# Tuning a minibinder against SsrA-binding protein

The binder covers a patch of bacterial SsrA-binding protein made of strands, their adjoining loops and the edges of helices. Leucine, isoleucine and valine side chains lie here among several lysines and a histidine.

Target sequence: MIIARNKKAHLEYEFLEKFEAGIVLQGQEIKAIRHGRISLASTFCRIQNNEAFVLNMHIGSTDEPERTRKLLLHKNEIKSLIGKTQQKGLTLVPLALYIKKGKAKLEIALVRGKKIYDHRETLKKRDLKRQSERELKE

Starting binder, 72 residues: SPPPYFYFFFDDDPEIYKQMKKEFMKLVKKYPEAKKLYELMLKIAKKKGIDLSKEVSPDVFENIFDEALEAQ

Structure prediction before any mutation:
Amino acid sequence: MIIARNKKAHLEYEFLEKFEAGIVLQGQEIKAIRHGRISLASTFCRIQNNEAFVLNMHIGSTDEPERTRKLLLHKNEIKSLIGKTQQKGLTLVPLALYIKKGKAKLEIALVRGKKIYDHRETLKKRDLKRQSERELKE
Amino acid sequence: SPPPYFYFFFDDDPEIYKQMKKEFMKLVKKYPEAKKLYELMLKIAKKKGIDLSKEVSPDVFENIFDEALEAQ
């Protein structure tokens, strides 16, 4: 059952590879997700120190709505993504959050930006990424 | 009642299960509430003849986790 989609992703990006990730959540977050209080707008993923994270993902009605959350992927997937996300123009973004057999899952994609896109949205996303990347280093 | 910020699922995929279990054990080390929950899990496991320090199936681990949550 799909709970949320990144609605503009197919407008902004060319999809290269897709993955299914687990996500480490708090109890208040899974309750809010089940009520649809989640947004994937301007959300992105990063690989840091051989671990995967989702950043800027909003879960409403919680203490920290946009806290950075750990993603769970196979080790070979993480190693592949480390090399690929370092390539120019490639980034990792969530496409959908869904419940599968009672488990919360996040579909993520390795993507390339489309050259025909509103530059104001691109600048906004760049600023959000810089802020969220500073949070990971702290 | 259980602390609202503890949600874990124990996936049938062995590697994802091990990663989620590792994340749960980090919380056990960090938060007294998670430590209390884990200690209750150990008591429940002992009554069932299960050693949680050994490799147990994801279903067994999740059932003990859920029972401990309800017993709080």

The binder meets this surface mainly through its N-terminal loop and first helix. All structures and changes in binding described here come from computation, not from experiments. Each trial mutates the working design, meaning the best one so far, and is compared with it.

## Trial 1: E23D

Binder E23, in the first helix, lies against target K70 and forms a salt bridge with it. What happens if the acid is one carbon shorter?

Result: E23D is predicted to impair binding greatly, and the binder has no reliable placement. Aspartate keeps the charge, but probably offers too little reach and nonpolar surface for the lysine. The working design stands.

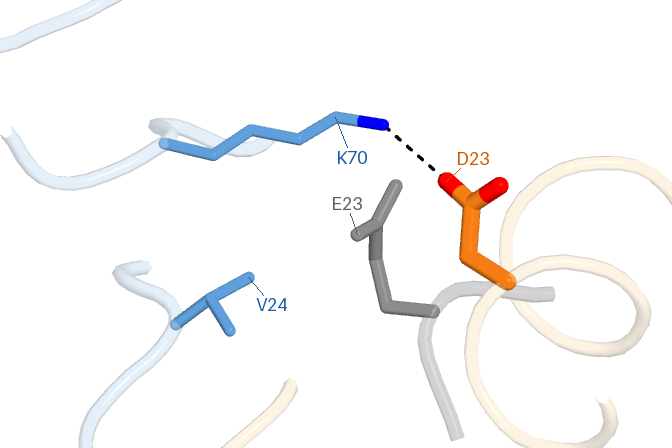
E23D near target V24 and K70, with the old side chain in gray, the new one in orange and target residues in blue. Each close-up shows one of several predicted models, with close polar atoms joined by dashes; a bond that most other predictions lack is treated as absent in the text.

## Trial 2: Y5L

Y5, in the binder's loop, only grazes target Q26 and G27. How does leucine compare?

Result: Predicted binding is essentially unchanged, and the mutation is not kept. L5 makes a backbone hydrogen bond with target G27, which needs no particular side chain and brings no evident gain.

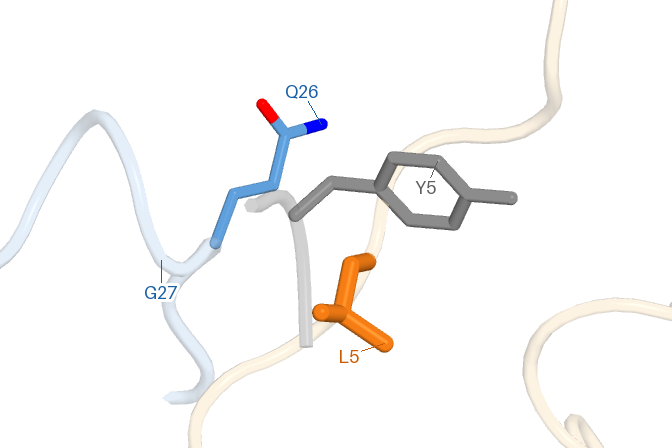
Y5L beside target Q26 and G27.

## Trial 3: Y5F, K18E and E23I

Binder Y5 brushes target Q26 and G27, K18 in the first helix has no lasting target contact, and E23 pairs with target K70. What comes of changing all three?

Result: The combination is predicted to improve binding and becomes the working design. F5 hydrogen bonds to target G27 through its backbone, while E18 stays out of contact. I23 gives up the salt bridge but still rests on target K70, and binder K26 no longer sits near that like charge. Nonpolar contact and reduced repulsion may both help, though no single mutation can be credited.

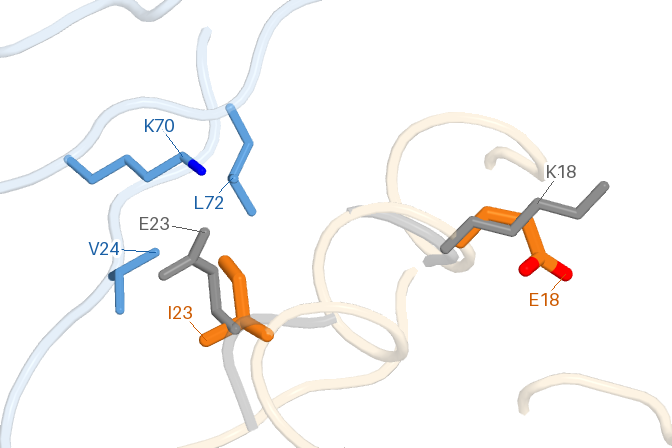
E23I and K18E, shown with target V24, K70 and L72.

## Trial 4: F6L, F9D and I23F

In the binder's loop, F6 leans on target V24 and Q26, and F9 on target K103. I23 meets target K70. What if two rings are removed and one is added?

Result: This set is predicted to impair binding and is dropped. L6 loses steady contact, D9 still touches target K103, and F23 reaches target V24 as well as K70. Binder Y7, E15 and M20 gain contacts, but Y7 loses a backbone hydrogen bond to target L25. A loosened loop may outweigh the gains, although the three effects cannot be separated.

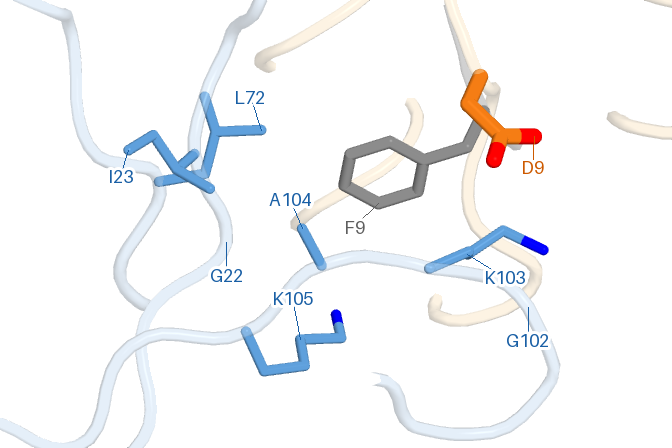
F9D among target residues including G102, K103, A104 and K105.

## Trial 5: F10W

The binder's loop residue F10 makes only glancing contact with target K103. Does a larger ring matter here?

Result: F10W is predicted to improve binding and is carried forward. W10 touches target K103 just as lightly. Elsewhere, binder E15 gains a hydrogen bond to target H74, and I23 slips off target K70. These contacts do not clearly explain the gain.

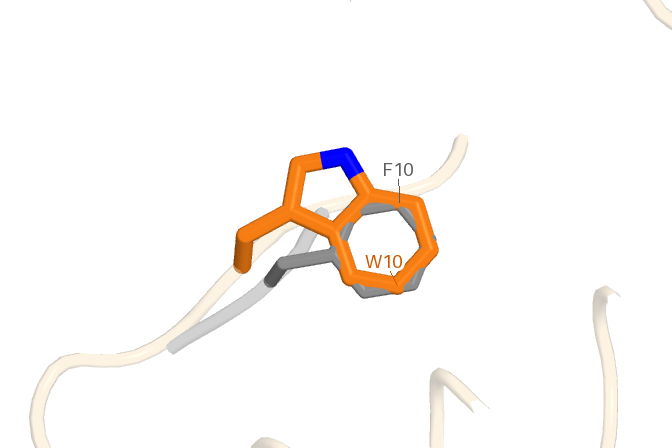
F10W, with no target residue close enough to be drawn.

## Trial 6: Y7W

Y7, in the binder's loop, rests against target I30 and makes a backbone hydrogen bond with target L25. How does tryptophan fare?

Result: The change is predicted to improve binding, so W7 joins the working design. It keeps both interactions and also reaches target A104, suggesting that the broader ring covers this nonpolar spot more fully.

Binder F9 now meets target A104 too, and D11 gains contact and a salt bridge with target K103. In exchange, binder D12 loses a salt bridge to target K101, while E15's hydrogen bond and I16's contact with target H74 both disappear.

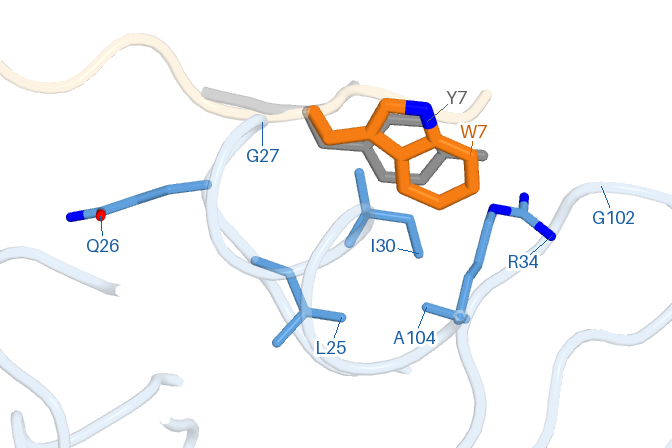
Y7W surrounded by target residues including L25, I30 and A104.

## Trial 7: E15K

Near the start of the binder's first helix, E15 lies against target H74 and hydrogen bonds to the backbone of target K75. What does reversing its charge do?

Result: Binding is predicted to be severely impaired, and no dependable complex emerges. Lysine cannot accept a hydrogen bond as glutamate does, and it likely brings positive charge close to target K75. E15 stays.

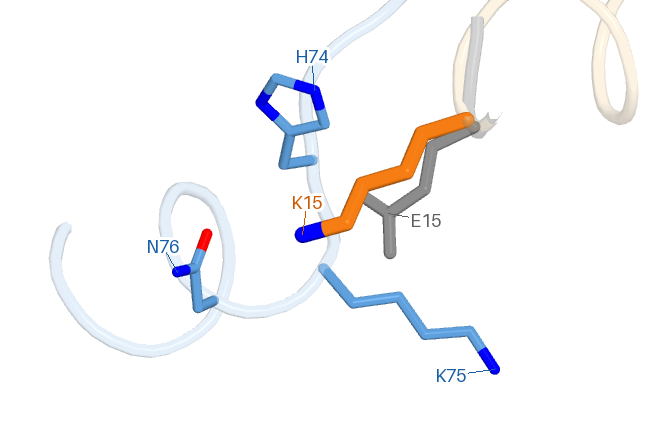
E15K laid onto the earlier design's pose, near target H74, K75 and N76.

## Trial 8: F5I, F6W and Q19N

Binder F5 bonds to target G27 backbone to backbone, and F6 contacts target V24 and Q26. Q19, in the first helix, lies on target L72 and hydrogen bonds to the backbone of target L73. What follows when all three are resized?

Result: Together they are predicted to impair binding sharply, leaving the binder's position uncertain, and none is kept. Asparagine may fall short of the target backbone, or tryptophan may crowd the loop, but the cause is not isolated.

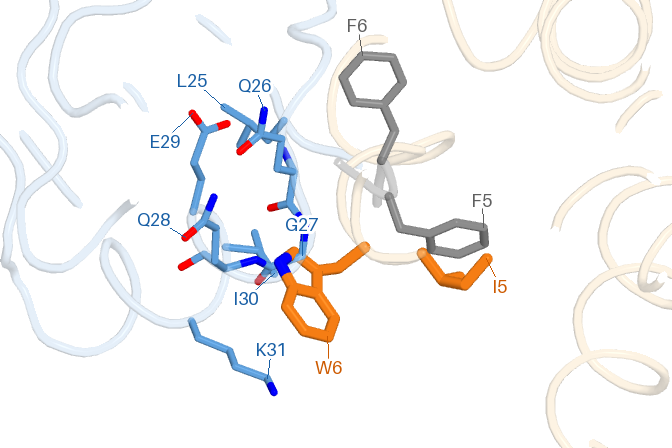
F6W and F5I laid onto the earlier design's pose, near target L25, Q26 and G27.

## Trial 9: I23D

Binder I23 sits against the positively charged target K70. How does an acid do in this version of the binder?

Result: I23D is predicted to impair binding heavily, with no trustworthy arrangement of the two proteins. I23 remains. Aspartate has now fared poorly in two backgrounds, so opposite charge alone seems insufficient. It is also a weak helix former.

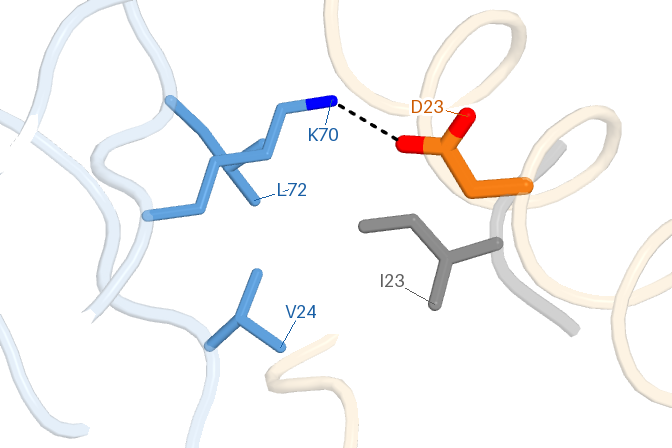
I23D near target V24, K70 and L72.

## Trial 10: Q19F

Binder Q19 touches target L72 and hydrogen bonds to the backbone of target L73. What is the effect of an aromatic ring beside these leucines?

Result: A large impairment of binding is predicted, with no well-defined complex, so Q19 is retained. Phenylalanine might suit a leucine neighbour, but it cannot make the amide's hydrogen bond and may be too bulky.

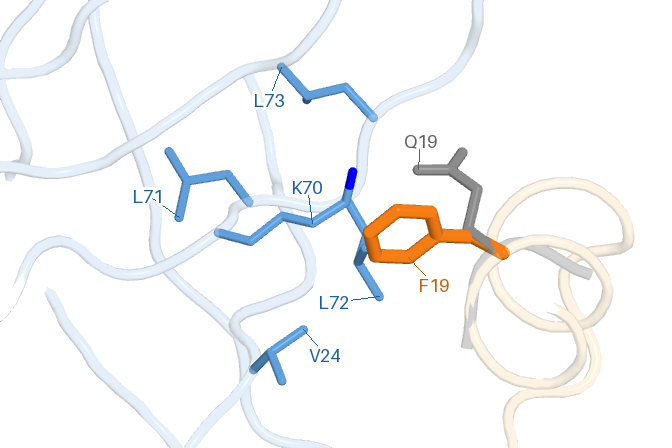
Q19F laid onto the earlier design's pose, beside target L71, L72 and L73.

## Trial 11: I23Q

Binder I23 presents a branched hydrocarbon to target K70. What about a longer, neutral, polar side chain?

Result: Glutamine is predicted to impair binding greatly and is set aside. Q23 still lies against target K70, so the contacts alone do not explain the loss. Possibly it supplies neither isoleucine's nonpolar surface nor glutamate's salt bridge.

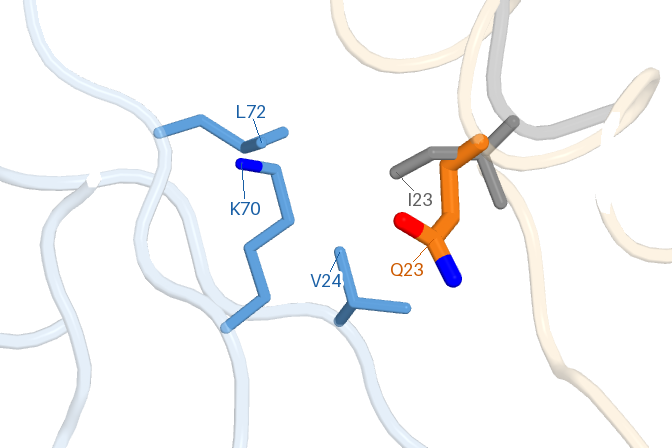
I23Q with target V24, K70 and L72.

## Trial 12: D12Y

In the working design, the binder's loop residue D12 forms a salt bridge with target K103. How does tyrosine perform in its place?

Result: The swap is predicted to impair binding severely, and the binder cannot be placed with confidence. Tyrosine removes a negative charge facing the target's lysines and may also disturb the loop's shape. D12 is kept.

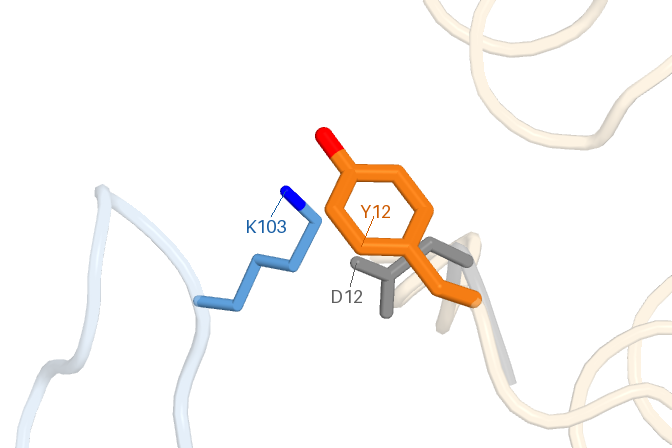
D12Y near target K103.

## Trial 13: F5L, Q19K and I23A

Binder F5 makes its backbone bond to target G27, Q19 engages target L72 and L73, and I23 contacts target K70. What do leucine, lysine and alanine do together?

Result: They are predicted to impair binding greatly, yield no reliable complex and are discarded. Leucine at position 5 was neutral in trial 2, which tentatively points to the helix. There K19 adds positive charge near target lysines, and A23 removes nonpolar bulk.

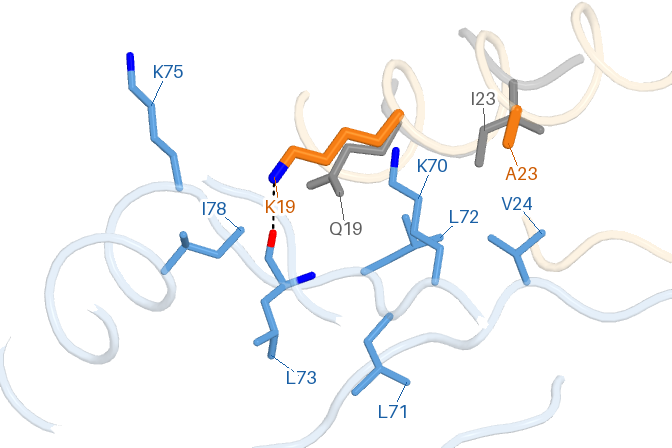
Q19K and I23A near target residues including K70, L72 and L73.

## Trial 14: F6M, Q19S and I23V

Binder F6 covers target V24 and Q26, Q19 reaches target L72 and L73, and I23 meets target K70. How do smaller side chains of similar polarity compare?

Result: Predicted binding is strongly impaired, with the docking left uncertain, and the working design stands. Serine probably cannot span glutamine's distance, while methionine and valine offer less surface. Any of the three could be responsible.

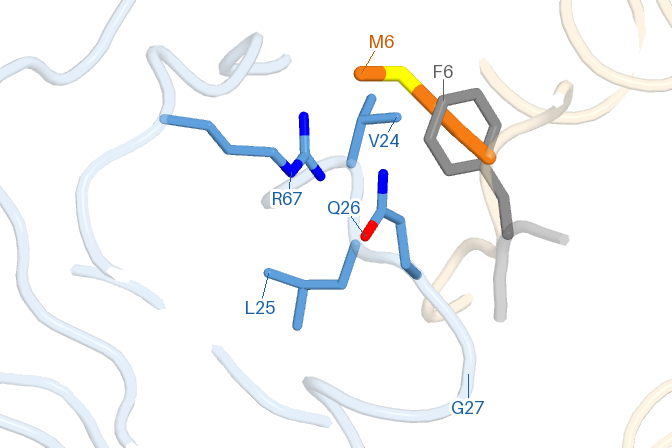
F6M near target V24, L25, Q26 and G27.

## Trial 15: F6I

The ring of binder F6 lies across target V24 and Q26. What happens with isoleucine as the only mutation?

Result: F6I is predicted to impair binding greatly and is not adopted. I6 merely skims target L25. Binder W7 loses target A104 and D11 loses target K103, although E62 in the third helix gains a salt bridge to that lysine. The phenyl ring appears to seat the whole loop, consistent with the losses in every set that replaced it.

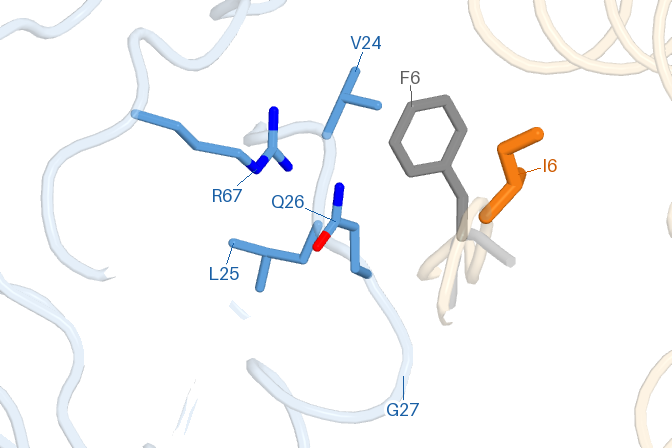
F6I near target V24, L25, Q26 and G27.

## Trial 16: E15P

Binder E15 touches target H74 and hydrogen bonds to the backbone of target K75. What does proline do this early in the helix?

Result: Proline is predicted to impair binding drastically, and no convincing complex forms, so E15 stays. Proline often fits a helix's first turn, but like lysine it lacks a side-chain hydrogen bond acceptor. That shared deficit may explain both outcomes.

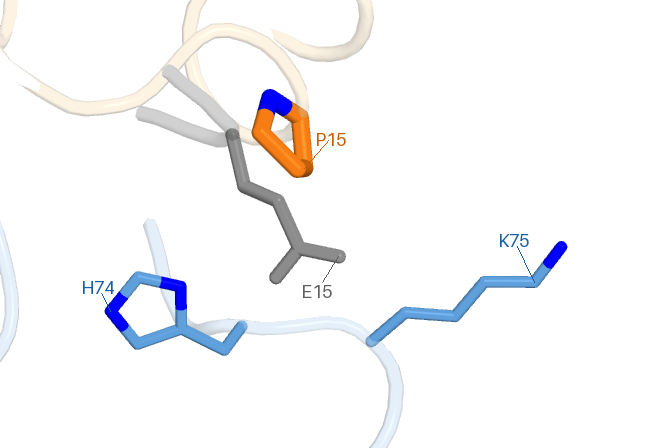
E15P beside target H74 and K75.

## Trial 17: F9H

In the binder's loop, F9 rests against target K103 and A104. How does a smaller, more polar ring behave?

Result: F9H is predicted to impair binding greatly, leaving the placement unresolved, and F9 is retained. The site probably favors a nonpolar ring against the alanine and the lysine's carbon chain. This also fits the loss in trial 4, which included F9D.

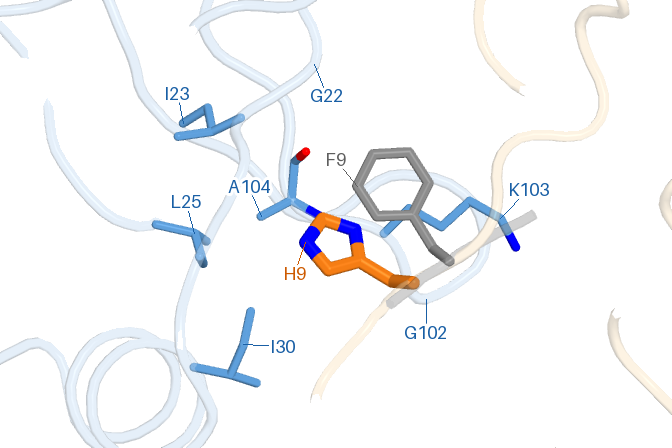
F9H among target residues including L25, I30, K103 and A104.

## The best design

The best design is the one reached in trial 6. It carries Y5F, Y7W, F10W, K18E and E23I, has a confidently modelled interface, and is predicted to bind far better than the starting binder.

Final binder: SPPPFFWFFWDDDPEIYEQMKKIFMKLVKKYPEAKKLYELMLKIAKKKGIDLSKEVSPDVFENIFDEALEAQ

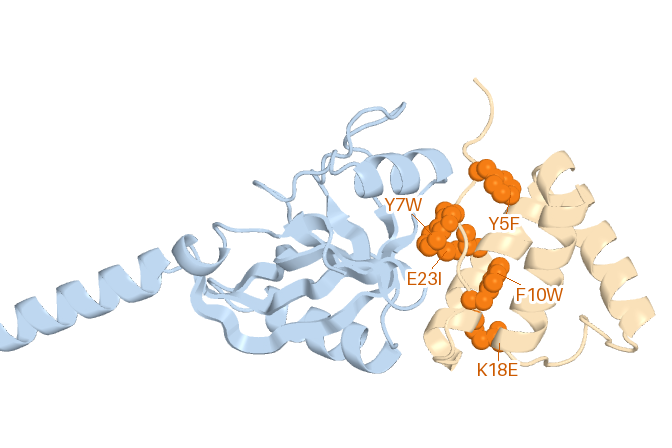
The final complex, with the target in pale blue, the binder in pale orange and side chains that differ from the start as orange spheres.

## What this target wants from a binder

The predictions favor an aromatic loop, with binder F6 over target V24 and Q26, W7 against target I30 and A104, and F9 on target K103 and A104. Backbone hydrogen bonds from binder positions 5 and 7 to target G27 and L25 hold it alongside. Tryptophan is also preferred at position 10, for unclear reasons.

Acidic residues follow in the modelled interface. Binder D11 pairs with target K103 and K105, D12 with target K103, and D13 with target H74, though only D12 was tested.

In the first helix, the predictions favor E15 and Q19, which hydrogen bond to the target backbone at K75 and L73. The untested binder residues I16 and M20 provide nonpolar cover for target L72. Isoleucine at position 23 suits target K70, although it arrived with other mutations.

The changes to avoid, by these predictions, are removing the ring at binder position 6, making position 9 polar, replacing the acids at 12 and 15 or the glutamine at 19, and putting aspartate or glutamine at 23.